# Varying a minibinder against a bacterial GAF domain-containing protein

The target is a bacterial GAF domain-containing protein.

Target sequence: MMNAPSPLWLAELCKSPNSQAALESIVQLFTANTGTLHRIGPDGLLHLIAIVGNFPPPVMDAIRKIEVGKGLAGLAAERRGPVTVCNLQTDSSGDVRPGARATGMEGAITVPCFGGAGGGEIIGVLGVATFAPREYSPVETVTLLECGRAVAALLAASTQNDPTA

Starting minibinder: SDREARAEFRAFAFAFALQSAPGDDDDPDWRRIFRELIGFLRRLLRRLERGGAKTALARRLIRRIRRLLRAM

Every structure and binding outcome here is a computer prediction, and none has been measured.

## Helix 1 and the adjoining loop

What does R10H do in the binder's first helix?

Prediction: R10H scores above the starting sequence and becomes the working design. Arg10 rests against the target's Phe131. His10 keeps that contact, adds the target's Ala129 and Thr130, and hydrogen-bonds to its Thr34. The compact ring probably fits against these strands better than a long, charged chain.

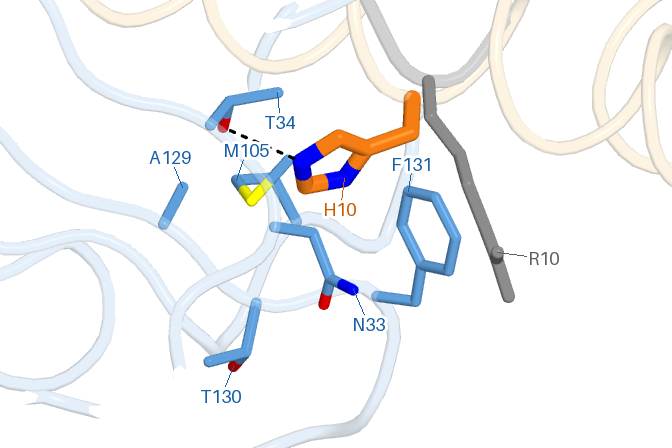
R10H, with the old side chain in gray, the new one in orange, and target residues including Thr34, Ala129, Thr130 and Phe131 in blue. Each close-up shows one of several predicted models, with close polar atoms joined by dashes; a bond that most other predictions lack is treated as absent in the text.

How does R6A/F16L/A21W compare?

Prediction: The combination is predicted to be neutral and is not kept. Ala6 gives up the target's Phe131, Leu16 shifts from its Gly99 toward Thr103, and Trp21 lies against its Arg97 in place of Lys70. These effects may each be small, or they may cancel.

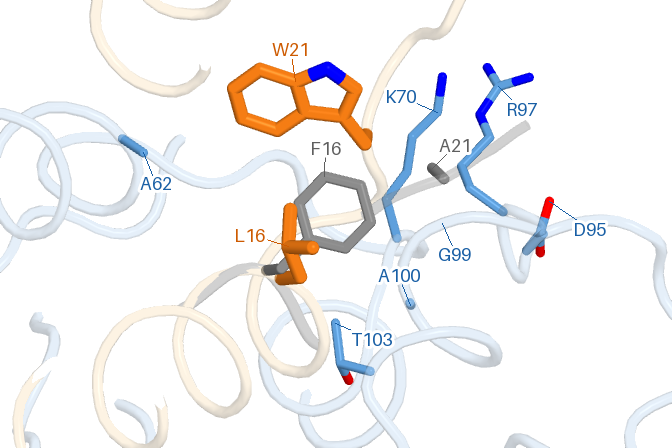
F16L and A21W near the target's Lys70, Arg97, Gly99, Ala100 and Thr103.

What happens with Q19R, at the end of helix 1?

Prediction: Q19R comes out ahead and joins the working design. Gln19 hydrogen-bonds to the target backbone at Ala62 and Lys65. Arg19 loses those bonds, stays against the target's Ile66 and brings a positive charge close to its Lys70. The contacts do not explain the gain.

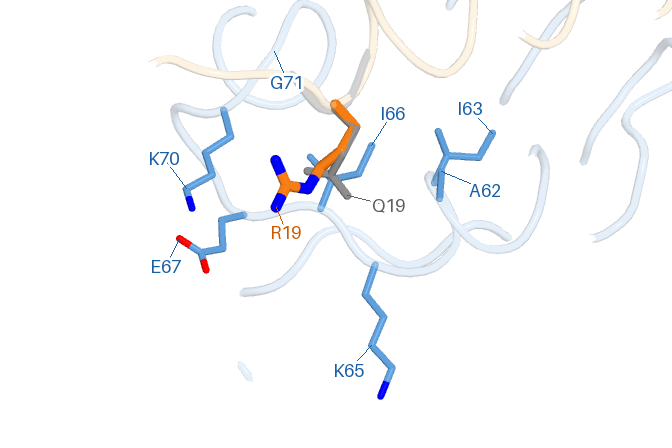
Q19R among the target's Ala62, Lys65, Ile66 and Lys70.

Does A21S matter in the loop that follows?

Prediction: Predicted binding is unchanged, so Ala21 stays. Both side chains touch the target's Lys70, and serine's added hydroxyl finds no hydrogen-bonding partner across the interface.

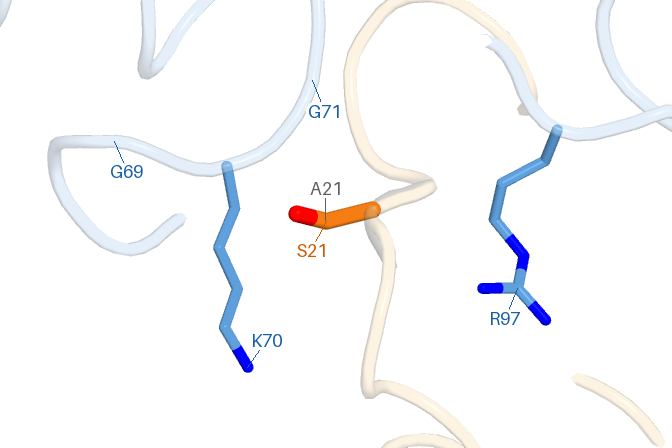
A21S beside the target's Lys70, Gly71 and Arg97.

What is the effect of F14Q/L18K/D24E?

Prediction: This variant scores far below the working design and is dropped. Phe14 fills a pocket lined by target residues including Thr36, Phe55, Ala108 and Val128. Leu18 nestles against the target's Thr36, Ile63 and Ala73, while Asp24 forms a salt bridge with its Lys70. The variant cannot be placed reliably on the target, so its contacts are unknown. Burying a polar amide and a charge in place of hydrophobic groups is the likely cost, though no substitution is tested alone.

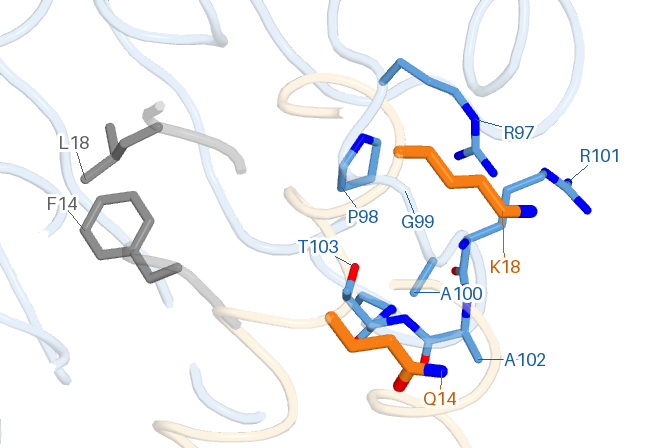
F14Q and L18K overlaid on the working design's pose, with target residues Arg97 through Gly104.

Where does R6E/A13L/P22E land?

Prediction: It scores level with the working design and is set aside. Glu6 still meets the target's Phe131, Leu13 keeps alanine's contacts with its Thr103 and Met105, and Glu22 only grazes its Val96 to Pro98, where proline has no steady contact. The binder's His10 loses its hydrogen bond to target Thr34, suggesting that this bond alone does not account for histidine's advantage.

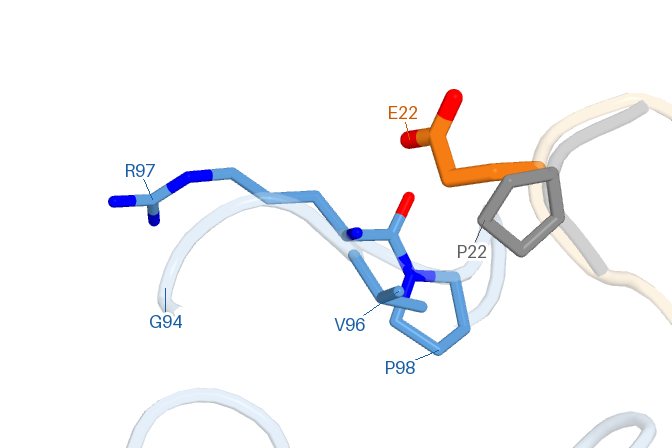
P22E near the target's Val96, Arg97 and Pro98.

What does an aromatic ring do in R6Y?

Prediction: R6Y is predicted to be harmless, with no gain, and Arg6 remains. Tyr6 keeps arginine's contact with the target's Phe131 and adds a hydrogen bond to that residue's backbone. Such a bond may merely replace one made with water.

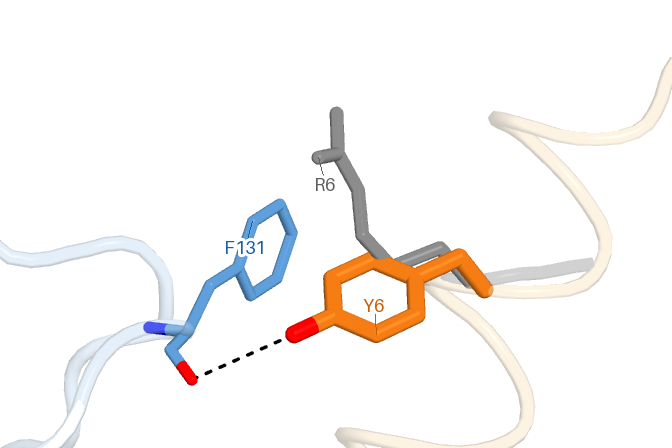
R6Y next to the target's Phe131.

How does D24Q, which removes a loop charge, fare?

Prediction: Predicted binding is about the same, and Asp24 is retained. The salt bridge to the target's Lys70 gives way to a glancing touch from glutamine, so that charge pair appears to contribute little.

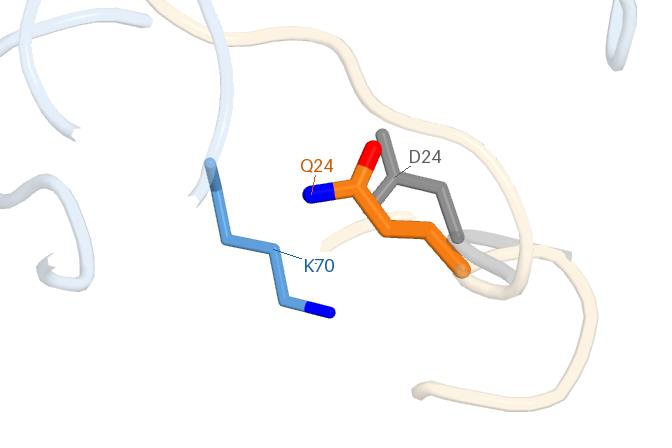
D24Q with the target's Lys70.

## The pocket and the flanking helices

What follows from A7R/F14I/A17L?

Prediction: Predicted binding is reduced, and the working design stands. Ile14 still reaches the target's Phe55, Met105 and Ala129 but loses the rest of phenylalanine's pocket, including Thr34 to Thr36. Arg7 settles against the target's Phe131, which alanine only brushes, and Leu17 keeps the backbone bond to its Leu72 while the side chain shifts toward its Ala100. An underfilled pocket is a plausible cause, but the other substitutions could contribute.

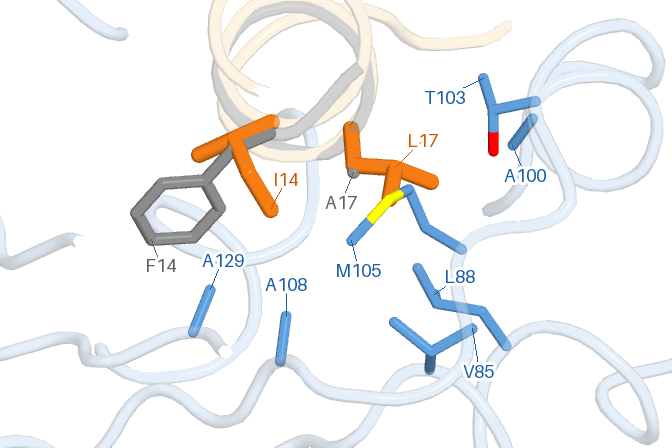
F14I and A17L among the target's Ala100, Met105, Ala108 and Ala129.

What about F34K/E36N/L68A, in helices 2 and 3?

Prediction: The set is predicted to be beneficial, and all three substitutions enter the working design. Neither Phe34 nor Lys34 makes steady contact with the target. Asn36 removes a negative charge near the target's Asp61 and just skims its Pro58. Ala68 gives up most of leucine's contact with the target's Ala102 and Thr103. Relief of charge repulsion could explain the gain, although this trial cannot separate the three.

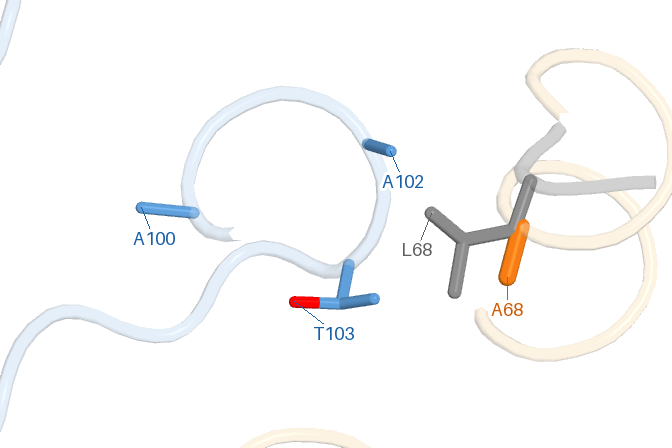
L68A near the target's Ala100, Ala102 and Thr103.

## Helix 1 around the pocket's rim

Does adding a hydroxyl with F12Y change anything?

Prediction: F12Y is predicted to be neutral and is not adopted. Either ring leans on the target's Thr103, and the hydroxyl adds no hydrogen bond to the target.

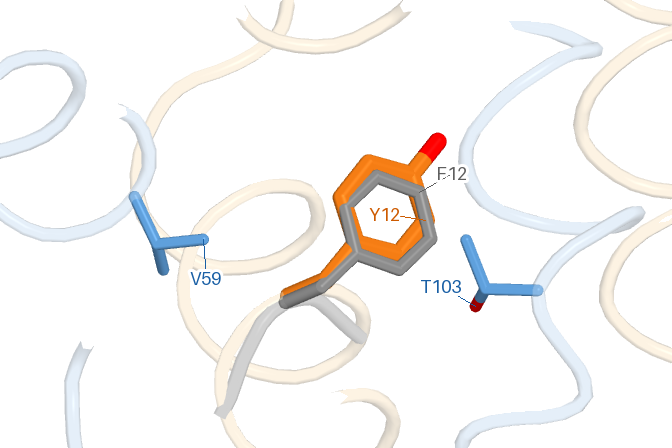
F12Y with the target's Val59 and Thr103.

And a hydroxyl one position earlier, in A11S?

Prediction: The variant comes out even, leaving Ala11 in place. Serine preserves the contact with the target's Phe55 and hydrogen-bonds to the backbone of its Asn54. The cost of stripping water from the hydroxyl may offset that bond.

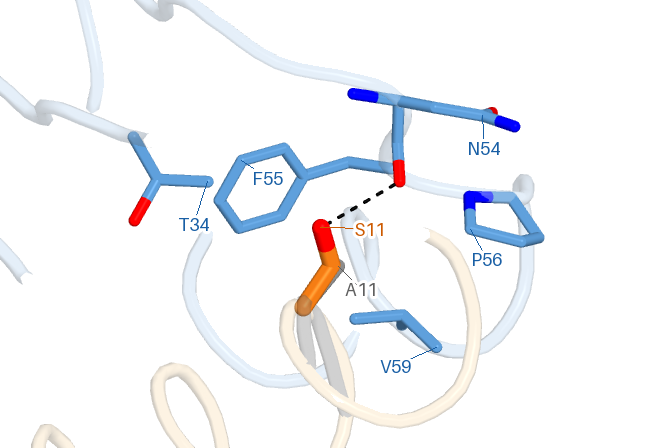
A11S beside the target's Asn54, Phe55 and Pro56.

How does the longer, polar side chain of A13Q do?

Prediction: A13Q leaves predicted binding unchanged and is not carried forward. Ala13 touches the target's Met105. Gln13 also reaches its Thr103 and hydrogen-bonds to the backbone there and at Gly104, perhaps paying for this with lost flexibility.

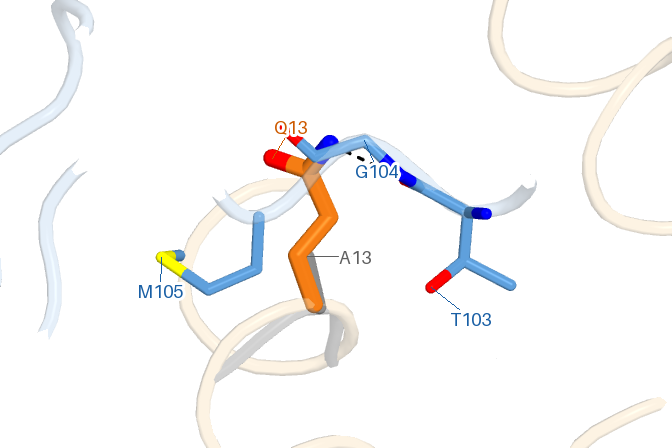
A13Q against the target's Thr103, Gly104 and Met105.

What if the same position takes leucine, in A13L?

Prediction: This scores about the same as the working design, which keeps alanine. Leu13 contacts the target's Thr103 as well as Met105, while the binder's His10 loses its hydrogen bond to target Thr34. The extra hydrophobic surface brings no apparent net benefit.

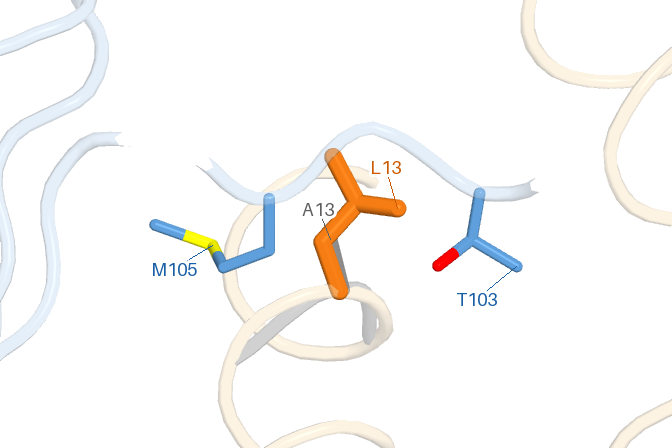
A13L against the target's Thr103 and Met105.

What comes of R6E/F16Y/R67A?

Prediction: Together they are predicted to be neutral, and none is kept. Each retains its predecessor's target partners: Phe131 for Glu6, Gly99 and Thr103 for Tyr16, and a faint touch of Ala102 for Ala67. Charge seems to matter little at binder position 6.

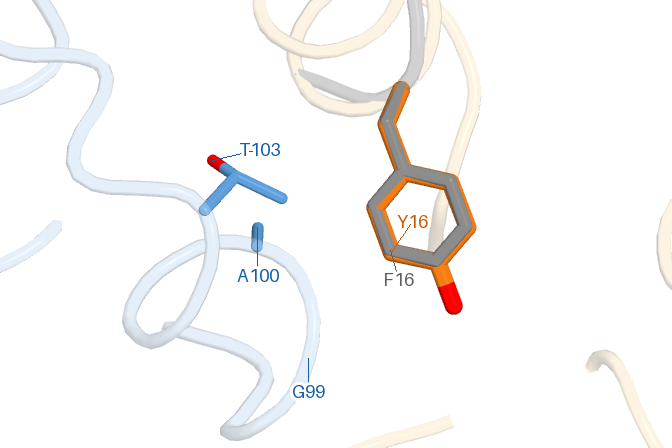
F16Y near the target's Gly99, Ala100 and Thr103.

## Both sides of helix 1

What does A15Y do, facing a target helix?

Prediction: A15Y comes out far behind and is discarded. Ala15 lightly touches the target's Val59 and Ile63. Tyr15 presses against its Ala62 and Ile63, and the binder's neighboring Phe14 loses contact with target Gly35 and Gly127. The bulky ring probably wedges the helices apart enough to disturb the seating of Phe14.

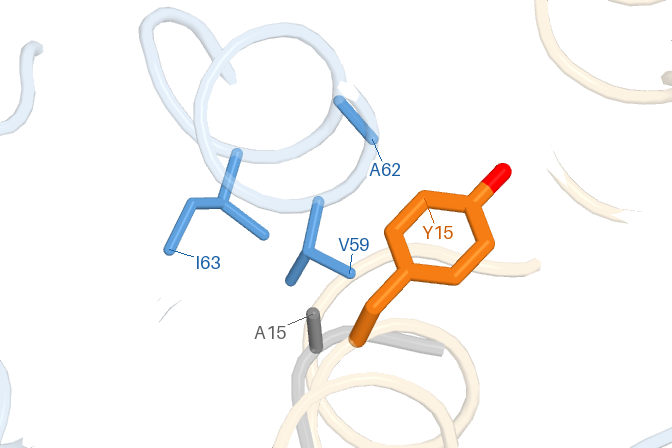
A15Y facing the target's Val59, Ala62 and Ile63.

How does the design respond to E8Q?

Prediction: Predicted binding holds steady, and Glu8 stays. Glutamine lies against the target's Pro56 just as glutamate does, suggesting that this contact needs no charge.

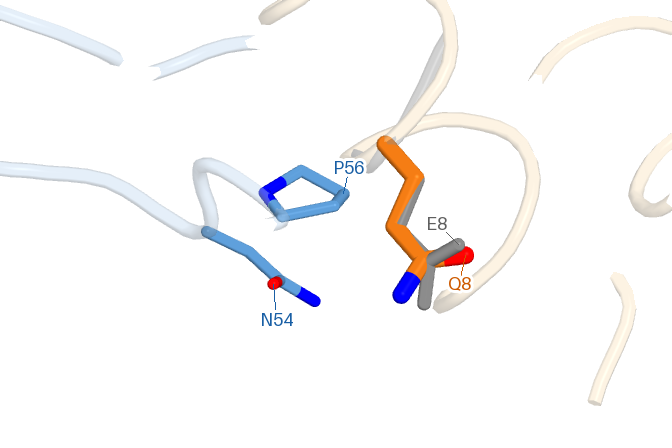
E8Q beside the target's Asn54 and Pro56.

What about a hydrophobic residue there, with E8L?

Prediction: E8L scores on a par with the working design and is left out. Leucine also meets the target's Pro56. All three side chains offer carbon atoms to the proline ring, which may be all this spot requires.

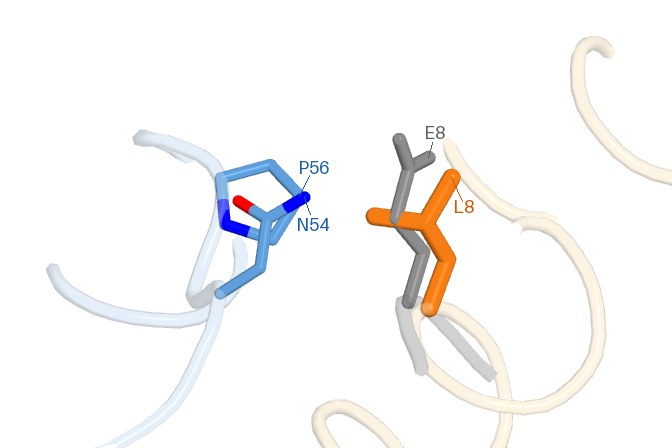
E8L beside the target's Asn54 and Pro56.

Does branching near the backbone, in A13I, make a difference?

Prediction: A13I is predicted to be neutral, so Ala13 remains. Isoleucine adds the target's Thr103 to the existing Met105 contact. Meanwhile the binder's His10 loses its bond to target Thr34, and Phe14 loses touch with target Gly35, apparently at little net cost.

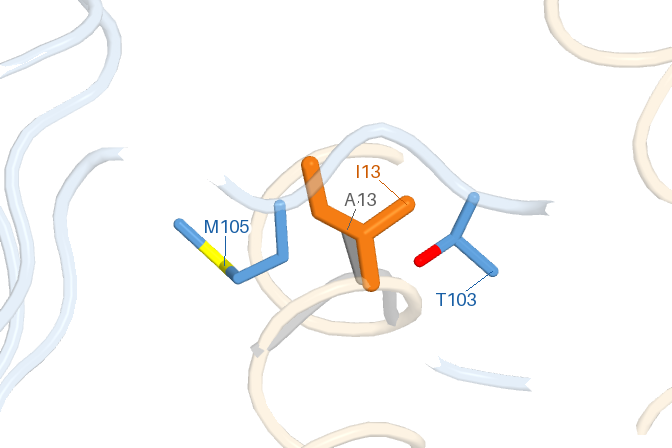
A13I against the target's Thr103 and Met105.

## The interface as a whole

The best design carries R10H/Q19R/F34K/E36N/L68A. It scores far above the start, and its interface is predicted with confidence.

Final sequence: SDREARAEFHAFAFAFALRSAPGDDDDPDWRRIKRNLIGFLRRLLRRLERGGAKTALARRLIRRIRRALRAM

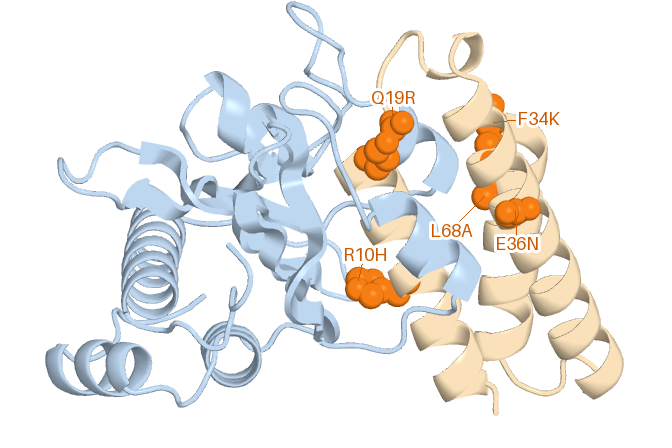
The final complex, with the target in pale blue, the binder in pale orange and the side chains that differ from the start as orange spheres.

The predictions favor a binder anchored by the hydrophobic face of helix 1, with an aromatic Phe14 in the target's pocket and an aliphatic Leu18 beside it. Variants that put glutamine or isoleucine at 14, or lysine at 18, fall behind, though always alongside other substitutions. Position 15 appears to need a small side chain, since tyrosine alone is predicted to be very harmful. The binder's Ala17, Leu18 and Ser20 add backbone hydrogen bonds to the target's Gly71 to Ala73, while its hydrophobic Ile33, Leu37 and Phe40 cover the target surface from Pro56 to Ala62.

Around that core, the predictions prefer histidine to arginine at 10 and arginine to glutamine at 19. They also favor Lys34, Asn36 and Ala68 as a group, possibly because this avoids an acidic residue near the target's Asp61. Binder positions 6, 8, 13 and 21 tolerate varied chemistry, and extra hydrogen bonds at the rim bring no predicted gain. Above all, the predictions favor keeping the pocket filled, its partners nonpolar and position 15 free of bulk.